Nanobody variants against the glucose-specific phosphotransferase enzyme IIA component

The starting design was a nanobody (VHH) modelled with all three CDR loops against the glucose-specific phosphotransferase enzyme IIA component from Actinomycetes. Structures and outcomes alike were computed, so every statement about binding is a prediction drawn from a modelled interface.

Target sequence: MLDLLRKWKRQIVGETHMEPHVAHEALYRPVQGRAVDITEVPDPVFAQKIMGDGFAVLPDEGVFRAPVAGELVLVAETMHAFAIRTDAGAEVLVHIGIDTVGLKGEGFTAHAQAGRWVQAGEPIISCDLRSQEAKVPSMITPVVVTNGDRFTMTGRNLSAANDGAVAVIVSN

Starting nanobody: QVQLQESGGGLVQPGGSLRLSCAASGSTSGIFYMGWYRQPPGKQREWVATINRIGKTLYADSVKGRFAISRDNAKNTVYLQMNDLKPEDTAVYYCNAPGLDPESWGQGTQVTVSS

This is the structural model for those sequences.
Amino acid sequence: MLDLLRKWKRQIVGETHMEPHVAHEALYRPVQGRAVDITEVPDPVFAQKIMGDGFAVLPDEGVFRAPVAGELVLVAETMHAFAIRTDAGAEVLVHIGIDTVGLKGEGFTAHAQAGRWVQAGEPIISCDLRSQEAKVPSMITPVVVTNGDRFTMTGRNLSAANDGAVAVIVSN
Amino acid sequence: QVQLQESGGGLVQPGGSLRLSCAASGSTSGIFYMGWYRQPPGKQREWVATINRIGKTLYADSVKGRFAISRDNAKNTVYLQMNDLKPEDTAVYYCNAPGLDPESWGQGTQVTVSS
């Protein structure tokens, strides 16, 4: 009886679930807005998944947050993009808008520096959304897994609430 | 800053082959794909091929089946194997590593296909 309960407890707690080669990371939208399929991004590099598989957000606001917990491994010098490496090693890139590198950092503010650990929902970069929208083709924001040879995005729910997971990253 | 160095160009007869190399150095962590472009004499620079970090490739229709792009992640180097070369492949070939900092171009390497 007790050994069976310990066995069930391990299964429920996810011990086999947490094997070294299998990981789960809930992936949240980095900004309030409508989540859409990555193929809707008006940039072939993202839409054809050259940067990786993912989704995108049409933002309603200008505060871009960590979509997953991990090490902030990259903040672009022009603050239009950042990347997070999860504890399992998945690499997630958030690219704020299209052609926004051409703004050369104008209108962006960083709230975190590369090298530190961040939690999901933590503010990373902000901007004045209305001002930036006037200067670029779109503020649509791709969220992609850049090491798709090691990690797969699954469980997509583009209709999730703003605080709900849009996808799950699993190790291959 | 990313520095790019192309090599492997030269003079070759129609039907011949060349292998171009592009070595990337410097701050390479923001490089998610690399590509080859070419500029024929008197024409605009045109896209040739792209490869991403996991080896997914894309080709321009004019080179598909004749050119093969590949990469060595350990060396941050991308290669372009060019087979069955034609006079219209004559151009300066540039590699590009746009990453998160655009304008990362090499100096170019000349390929001349002449009988």
């Amino acid at each position: 009886m007790l050994d069976l309960l310990r066995k069930w407890k391990r299964q429920i707690v996810g011990e086999t679930h947490m094997e070294p080669h299998v990981a789960h990371e809930a992936l949240y939208r980095p900004v309030q807005g409508r989540a859409v399929d990555i193929t809707e991004v008006p940039d072939p590099v993202f839409a054809q998944k050259i940067m990786g598989d993912g989704f995108a957000v049409l933002p309603d606001e200008g505060v871009f947050r960590a979509p997953v917990a991990g090490e902030l491994v990259l903040v672009a010098e022009t603050m239009h993009a950042f990347a997070i490496r999860t504890d399992a090693g998945a690499e997630v890139l958030v690219h704020i808008g299209i052609d926004t590198v051409g703004l050369k950092g104008e209108g962006f503010t960083a709230h975190a520096q590369a090298g530190r650990w961040v939690q999901a929902g933590e503010p990373i970069i902000s901007c004045d959304l209305r001002s930036q929208e006037a200067k670029v083709p779109s503020m649509i924001t791709p969220v992609v897994v850049t090491n798709g040879d090691r990690f797969t995005m699954t469980g997509r729910n583009l209709s999730a609430a703003n605080d709900g997971a849009v996808a799950v990253i699993v190790s291959n | 800053q990313v520095q790019l160095q192309e090599s492997g160009g030269g003079l070759v007869q129609p039907g011949g082959s060349l292998r171009l190399s592009c070595a990337a150095s410097g701050s390479t962590s923001g490089i998610f794909y690399m590509g080859w472009y070419r500029q024929p004499p008197g024409k605009q620079r045109e896209w040739v091929a792209t490869i991403n970090r996991i080896g997914k490739t894309l080709y321009a229709d004019s080179v598909k089946g004749r050119f093969a792009i590949s990469r060595d992640n350990a060396k941050n180097t991308v290669y372009l194997q060019m087979n069955d070369l034609k006079p219209e492949d004559t151009a300066v070939y540039y590699c590009n590593a746009p990453g998160l900092d655009p304008e990362s171009w090499g100096q170019g390497t000349q390929v001349t296909v002449s009988s």

Residues are numbered sequentially along each chain, without an antibody numbering scheme. In CDR1, Phe32 lay against the target's Met51, Leu74, Leu93 and Thr146, and Tyr33 against its Val45, Ile50 and Met51. In CDR2, Asn52 and Lys56 hydrogen-bonded to the target backbone at Ile50 and Gln48 respectively, Arg53 formed a salt bridge with target Glu91, Ile54 met target Asp149, and Leu58 rested on target Gln48 and Ile50. In CDR3, Leu100 covered the target's Leu74, Ala76, Ala81 and Leu93, Asp101 sat near the like-charged target Glu77, and Pro102 touched target Val101.

Each variant was made from, and compared with, the best design up to that point, called the parent. All mutations were in the nanobody.

Variant 1. With p.Asn52Thr+p.Leu58Ile, predicted binding was weaker. Asn52 had hydrogen-bonded to the backbone of target Ile50, and Leu58 had leaned on target Gln48 and Ile50. Both replacements branch close to the backbone and may have fitted poorly around Ile50, but the complex could not be modelled reliably and neither mutation could be singled out.

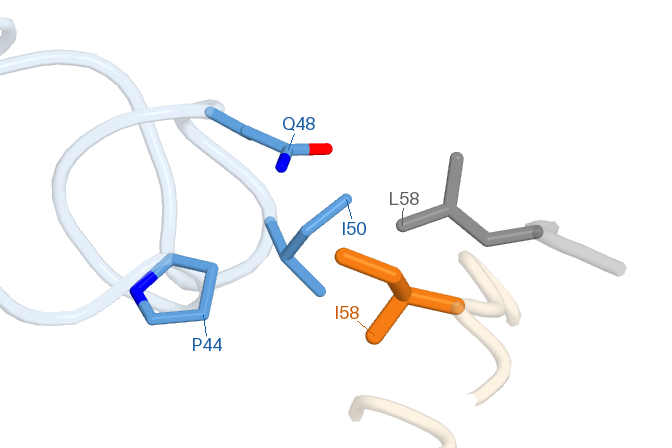
Close-up of p.Leu58Ile with target Pro44, Gln48 and Ile50, showing the old side chain in gray, the new one in orange and target residues in blue. The close-ups each come from a single predicted structure, whose polar contacts are dashed; the text counts only contacts that most of the models share.

Variant 2. The CDR3 mutation p.Leu100Ile left predicted affinity about the same. Isoleucine covered the target's Leu74, Ala76, Ala81 and Leu93 as leucine had, and added a backbone hydrogen bond to target His80. This nonpolar patch apparently accepted either isomer, and the parent was kept.

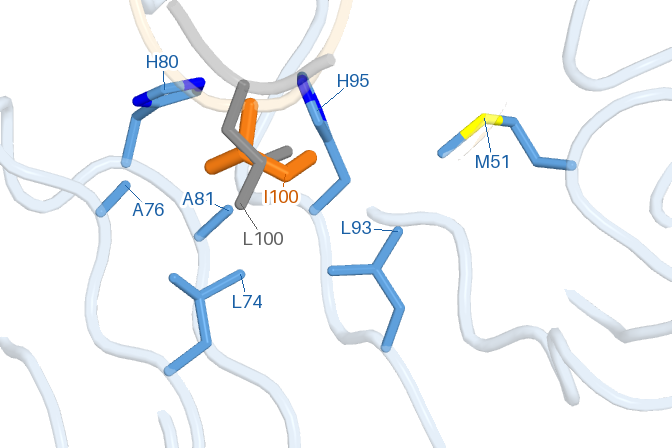
Position 100 in p.Leu100Ile, with target Leu74, Ala76, His80, Ala81 and Leu93.

Variant 3. Predicted binding was essentially unchanged by p.Ile54Gly. Ile54 had touched target Asp149, whereas glycine only grazed the target loop at Thr146, Gly148 and Asp149, and the nanobody's Lys56 slipped off target Ile50. The isoleucine side chain seemed to contribute little against this polar loop. The parent stayed in place.

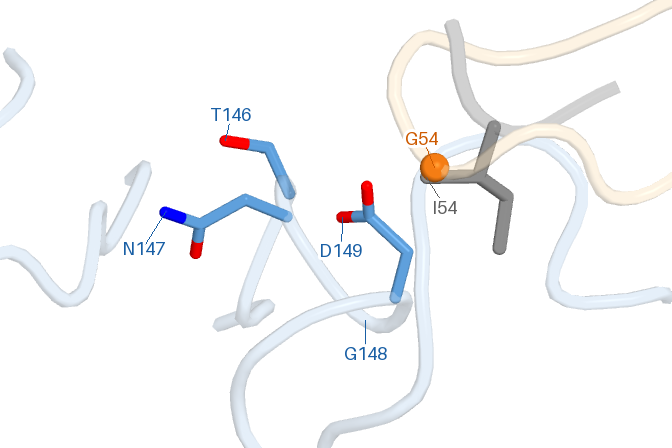
The p.Ile54Gly site beside target Thr146, Asn147, Gly148 and Asp149.

Variant 4. After p.Phe32Ser, predicted affinity fell sharply. The phenylalanine ring had spanned the target's Met51, Leu74, Leu93 and Thr146, and without it no dependable binding position emerged. A small, polar serine probably left this largely hydrophobic surface uncovered.

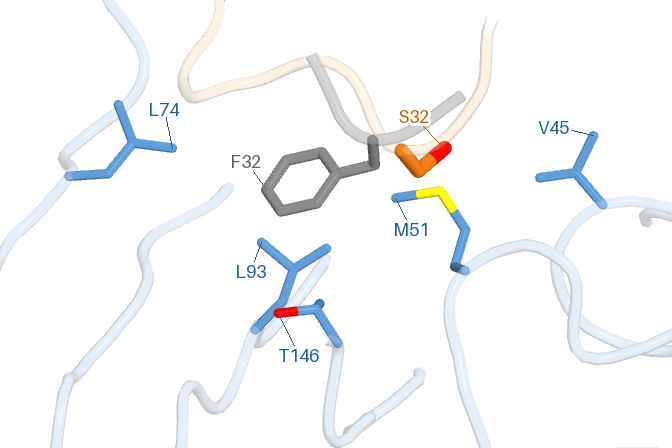
The p.Phe32Ser variant laid onto the parent's pose, with target Met51, Leu74, Leu93 and Thr146.

Variant 5. With p.Phe32Tyr, predicted affinity rose. Tyrosine kept the ring against target Met51, Leu74 and Thr146, although contact with Leu93 dropped out in this model. The added hydroxyl had no evident hydrogen-bond partner, so the contacts did not explain the gain. This variant became the parent.

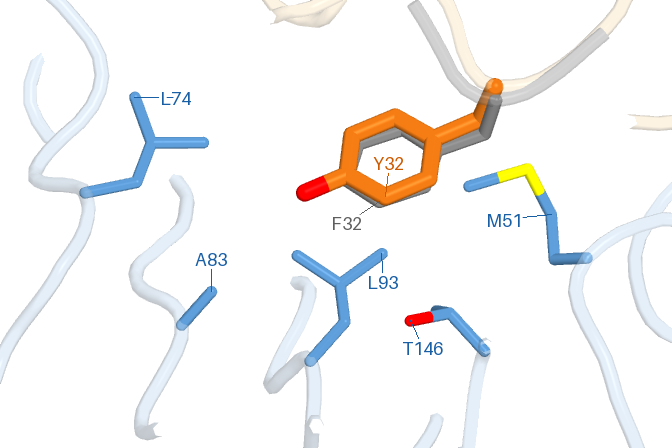
Close-up of p.Phe32Tyr among target Met51, Leu74, Ala83, Leu93 and Thr146.

Variant 6. The pair p.Tyr33Phe+p.Leu58Ile made predicted binding much weaker. In the starting design, Tyr33 had lain over target Val45, Ile50 and Met51, with Leu58 nearby on target Gln48 and Ile50. The variant could not be placed with confidence. Losing the hydroxyl or reshaping the leucine might each have disturbed this region; p.Leu58Ile had also appeared in variant 1, but never alone.

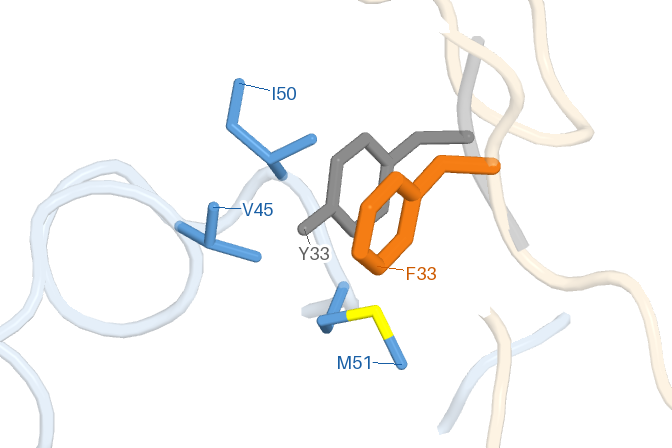
Position 33 in p.Tyr33Phe, with target Val45, Ile50 and Met51.

Variant 7. Predicted affinity was far lower for p.Tyr33Trp+p.Arg53Lys. The mutations altered the ring that sat on target Val45, Ile50 and Met51 and the salt bridge to target Glu91, and the resulting model was too uncertain to show contacts. Tryptophan may have been too bulky, or lysine, with its shorter reach and single amino group, a poorer partner for the glutamate.

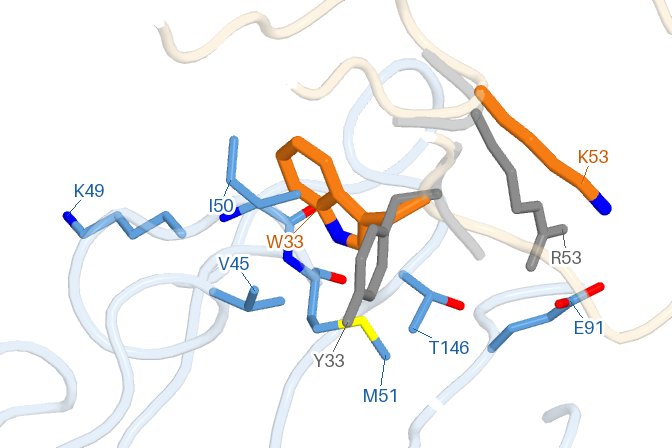
The p.Tyr33Trp+p.Arg53Lys variant laid onto the parent's pose, with target Val45, Ile50, Met51 and Glu91.

Variant 8. For p.Gly99Met+p.Leu100Ile, predicted binding was stronger. Gly99 had made no consistent contact, while Leu100 had covered target Leu74, Ala81 and Leu93 and hydrogen-bonded through its backbone to target His80. Met99 took over that bond and settled against target Leu93 and His95, leaving Ile100 only brushing target Val101.

Elsewhere in the nanobody, Lys56 gained a hydrogen bond to the backbone of target Lys49, Pro102 regained target Val101, and Tyr33 lost target Ile50. Asp101 left target Glu77, giving up a hydrogen bond to its backbone but also escaping a like charge. A flexible methionine plausibly suited the surface by Leu93, although it was never tried without Ile100. Both mutations were carried forward.

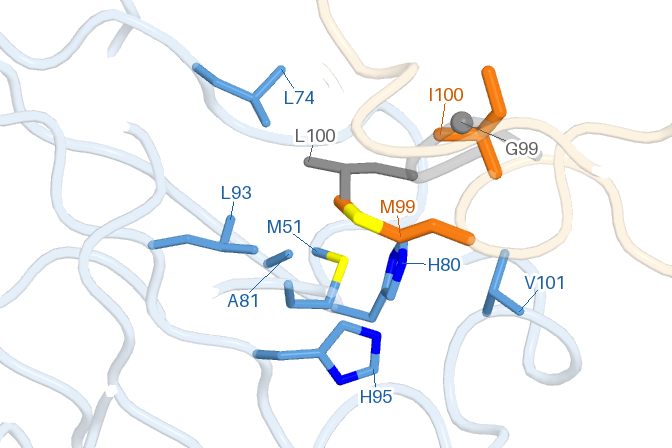
Close-up of p.Gly99Met+p.Leu100Ile with target Leu74, His80, Ala81, Leu93, His95 and Val101.

Variant 9. Predicted affinity dropped steeply with p.Ile54Tyr+p.Lys56Val. Ile54 had rested on target Gly148 and Asp149, and Lys56 had lain along target Ile50 while hydrogen-bonding to the backbone of Lys49. No trustworthy pose was found. Valine lacks both the length and the amino group of lysine, which offered one explanation, but the larger residue at 54 could also have contributed.

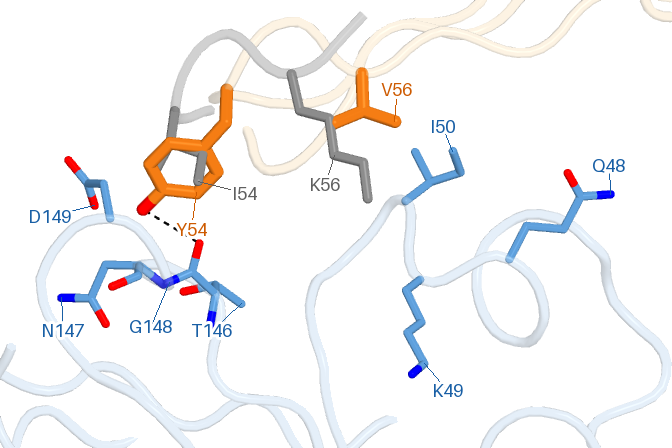
The p.Ile54Tyr+p.Lys56Val sites with target Lys49, Ile50, Gly148 and Asp149.

Variant 10. Combining p.Tyr32Ser+p.Tyr33Trp gave much weaker predicted binding. Tyr32 had covered target Met51, Leu74, Leu93 and Thr146, and Tyr33 target Val45 and Met51; the variant's placement was uncertain. Serine at 32 had already been very costly alone and may have been sufficient here, so little could be learned about the tryptophan.

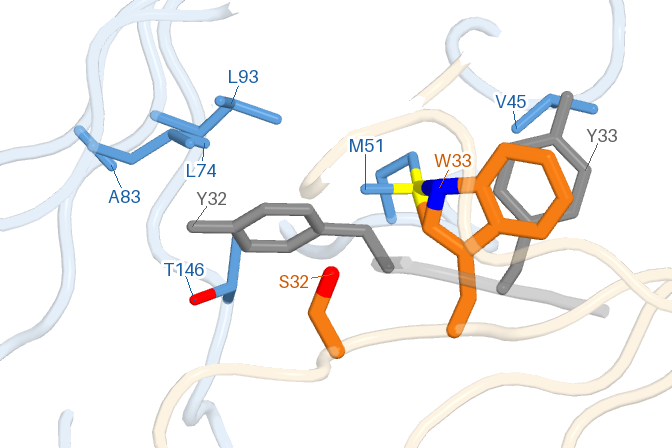
Close-up of p.Tyr32Ser+p.Tyr33Trp with target Val45, Met51, Leu74, Leu93 and Thr146.

Variant 11. On its own, p.Ile54Tyr lowered predicted affinity. The tyrosine traded isoleucine's contacts with target Gly148 and Asp149 for Thr146 and Asn147, and hydrogen-bonded to target Glu91. These plausible contacts did not account for the loss. It was smaller than in variant 9, suggesting that p.Lys56Val had added a cost there.

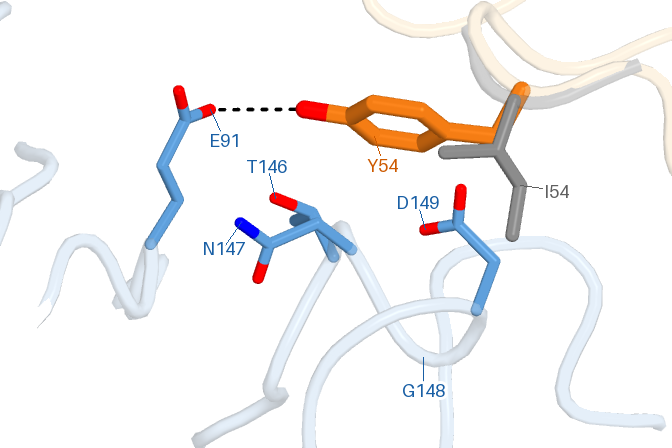
Position 54 in p.Ile54Tyr, with target Glu91, Thr146, Asn147, Gly148 and Asp149.

Variant 12. Predicted affinity was higher with p.Thr57Ser+p.Leu58Met. Thr57 had made no lasting contact, and Ser57 only skimmed target Ile50. Leu58 in the parent had touched Ile50 alone, whereas Met58 also reached Val45 and Gln48 in the neighbouring target helix. The longer, unbranched side chain was a likely source of the gain, though the mutations were not tested separately. Both were kept in the new parent.

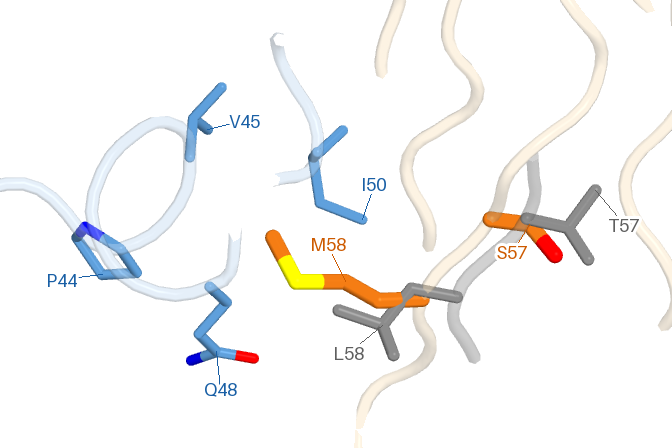
The p.Thr57Ser+p.Leu58Met sites with target Pro44, Val45, Gln48 and Ile50.

Variant 13. Applied to this parent, p.Ile54Tyr+p.Lys56Val again made predicted binding far weaker. As before, it replaced the isoleucine on target Gly148 and Asp149 and the lysine on target Lys49 and Ile50, and no reliable complex resulted. The wider contact made by Met58 evidently did not compensate.

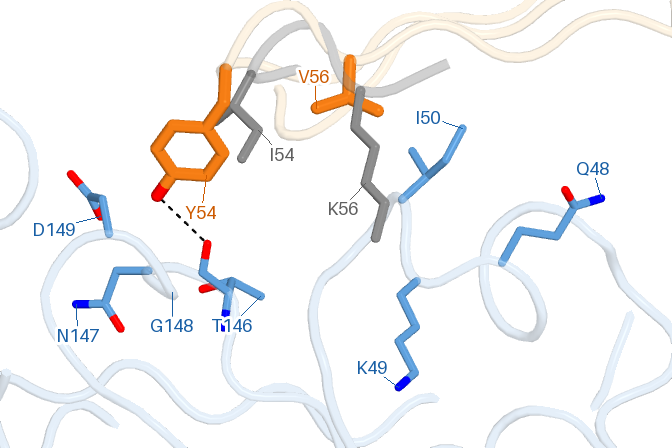
Close-up of p.Ile54Tyr+p.Lys56Val with target Gln48, Lys49, Ile50, Gly148 and Asp149.

Variant 14. With p.Tyr32Val+p.Lys56Ile, predicted affinity fell a long way, and the model gave no clear placement. Valine is hydrophobic but was probably too small to span target Met51, Leu74, Leu93 and Thr146 as tyrosine had. Isoleucine had no side-chain donor to replace lysine's hydrogen bond to the backbone of target Lys49. Either change could have been responsible.

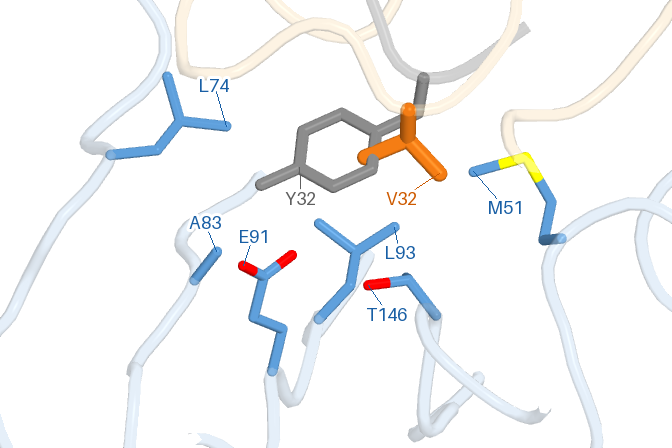
Position 32 in p.Tyr32Val, with target Met51, Leu74, Leu93 and Thr146.

Variant 15. The combination p.Ile54Tyr+p.Pro98Val made little difference to predicted binding. Tyr54 sat on target Gly148 and Asp149 as isoleucine had, and Val98 lost proline's faint touch on target Val101. The whole pose shifted: the nanobody's Arg53 gained hydrogen bonds to target Thr146, and its Tyr33 regained target Ile50. Meanwhile Tyr32 left target Leu74, and Lys56 and Met99 lost their hydrogen bonds to target Lys49 and His80. Gains and losses may have cancelled, and the contrast with variant 11 suggested that the effect of Tyr54 depended on its surroundings. The parent was retained.

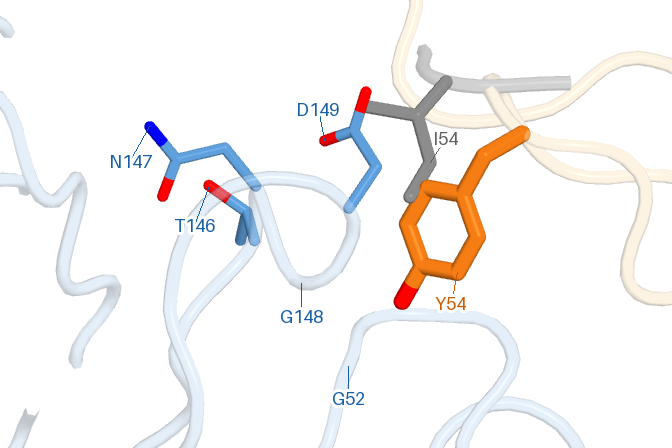
The p.Ile54Tyr site with target Gly52, Thr146, Asn147, Gly148 and Asp149.

Variant 16. Predicted binding was much weaker for p.Tyr33Ile+p.Ile54Lys. Ile33 still touched target Val45 and Met51, and Lys54 left target Gly148 but formed a salt bridge with Asp149. The nanobody's Lys56 lost its hydrogen bond to the backbone of target Lys49. These changes only partly explained so large a drop. Isoleucine may have covered the same residues less fully than a ring, and the new charge pair was not enough to preserve predicted affinity.

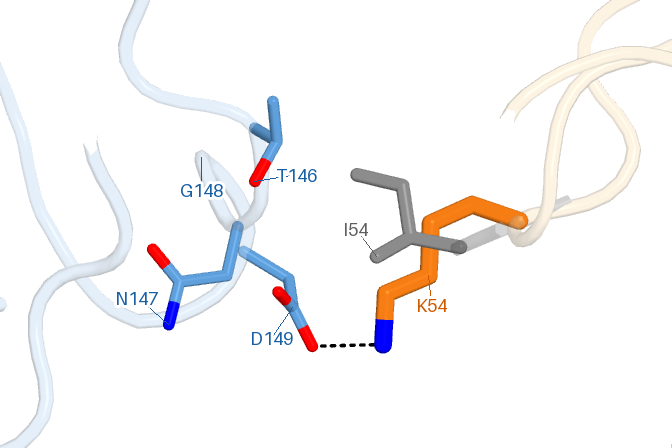
Close-up of p.Ile54Lys with target Thr146, Asn147, Gly148 and Asp149.

Variant 17. With p.Tyr32Phe+p.Ile100Arg, predicted affinity was far lower. Tyr32 had lain on target Met51, Leu74, Leu93 and Thr146, while Ile100 had only glanced off target Val101. The variant had no well-defined pose. Phenylalanine had been less favorable than tyrosine but workable in the starting design, so a large, charged arginine near nonpolar surface may have added to the loss. It was not tested alone.

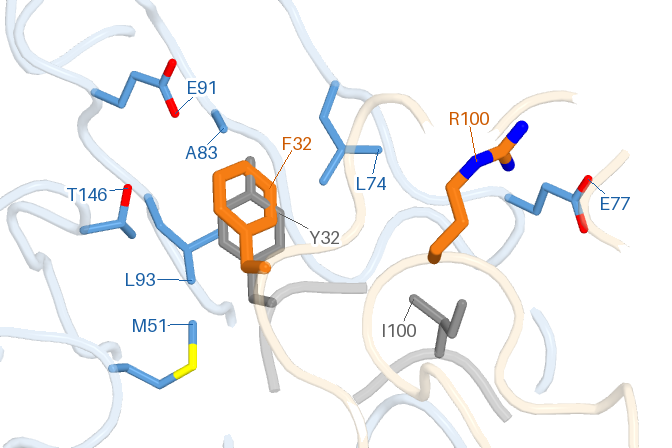
The p.Tyr32Phe+p.Ile100Arg sites with target Met51, Leu74, Glu77, Leu93 and Thr146.

The best design overall was variant 12, which carried p.Phe32Tyr+p.Thr57Ser+p.Leu58Met+p.Gly99Met+p.Leu100Ile. Its predicted binding was much stronger than that of the starting design, and its modelled interface was of moderate confidence.

Final nanobody: QVQLQESGGGLVQPGGSLRLSCAASGSTSGIYYMGWYRQPPGKQREWVATINRIGKSMYADSVKGRFAISRDNAKNTVYLQMNDLKPEDTAVYYCNAPMIDPESWGQGTQVTVSS

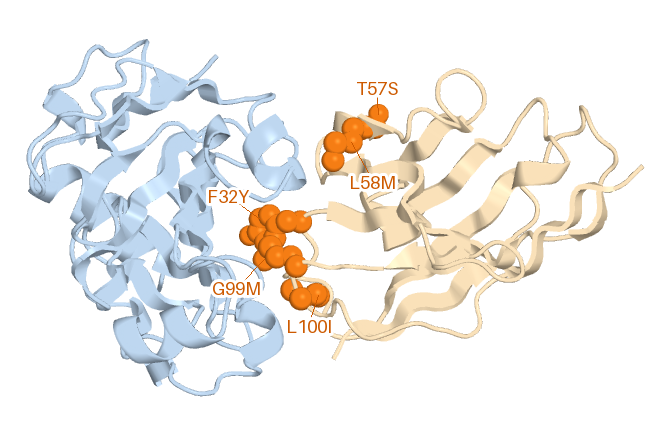
The whole final complex, with the target in pale blue, the nanobody in pale orange and the side chains that differ from the start as orange spheres.

Against this target, the predictions favored an aromatic ring at nanobody position 32, preferably tyrosine, over the target's Met51, Leu74, Leu93 and Thr146. They also favored long, flexible nonpolar side chains on either side: Met58 against target Val45, Gln48 and Ile50, and Met99 against target Leu93 and His95, with a backbone hydrogen bond to His80. These methionines were supported only together with Ser57 and Ile100 respectively.

The predictions further favored keeping Tyr33 on target Val45 and Met51, Asn52 and Lys56 as hydrogen-bond partners for the target backbone at Ile50 and Lys49, and Arg53 opposite target Glu91. Every variant that replaced one of these had lower predicted affinity, though each also carried a second mutation. Nanobody Pro102 on target Val101 and a salt bridge from nanobody Glu103 to target Lys104 completed the interface but were never varied.

Position 54 tolerated glycine, and no larger residue tried there raised predicted affinity. The clearest thing to avoid was a small polar residue at 32. On evidence from paired mutations only, the predictions also disfavored valine at 32, branched nonpolar residues at 56, isoleucine at 58 and arginine at 100.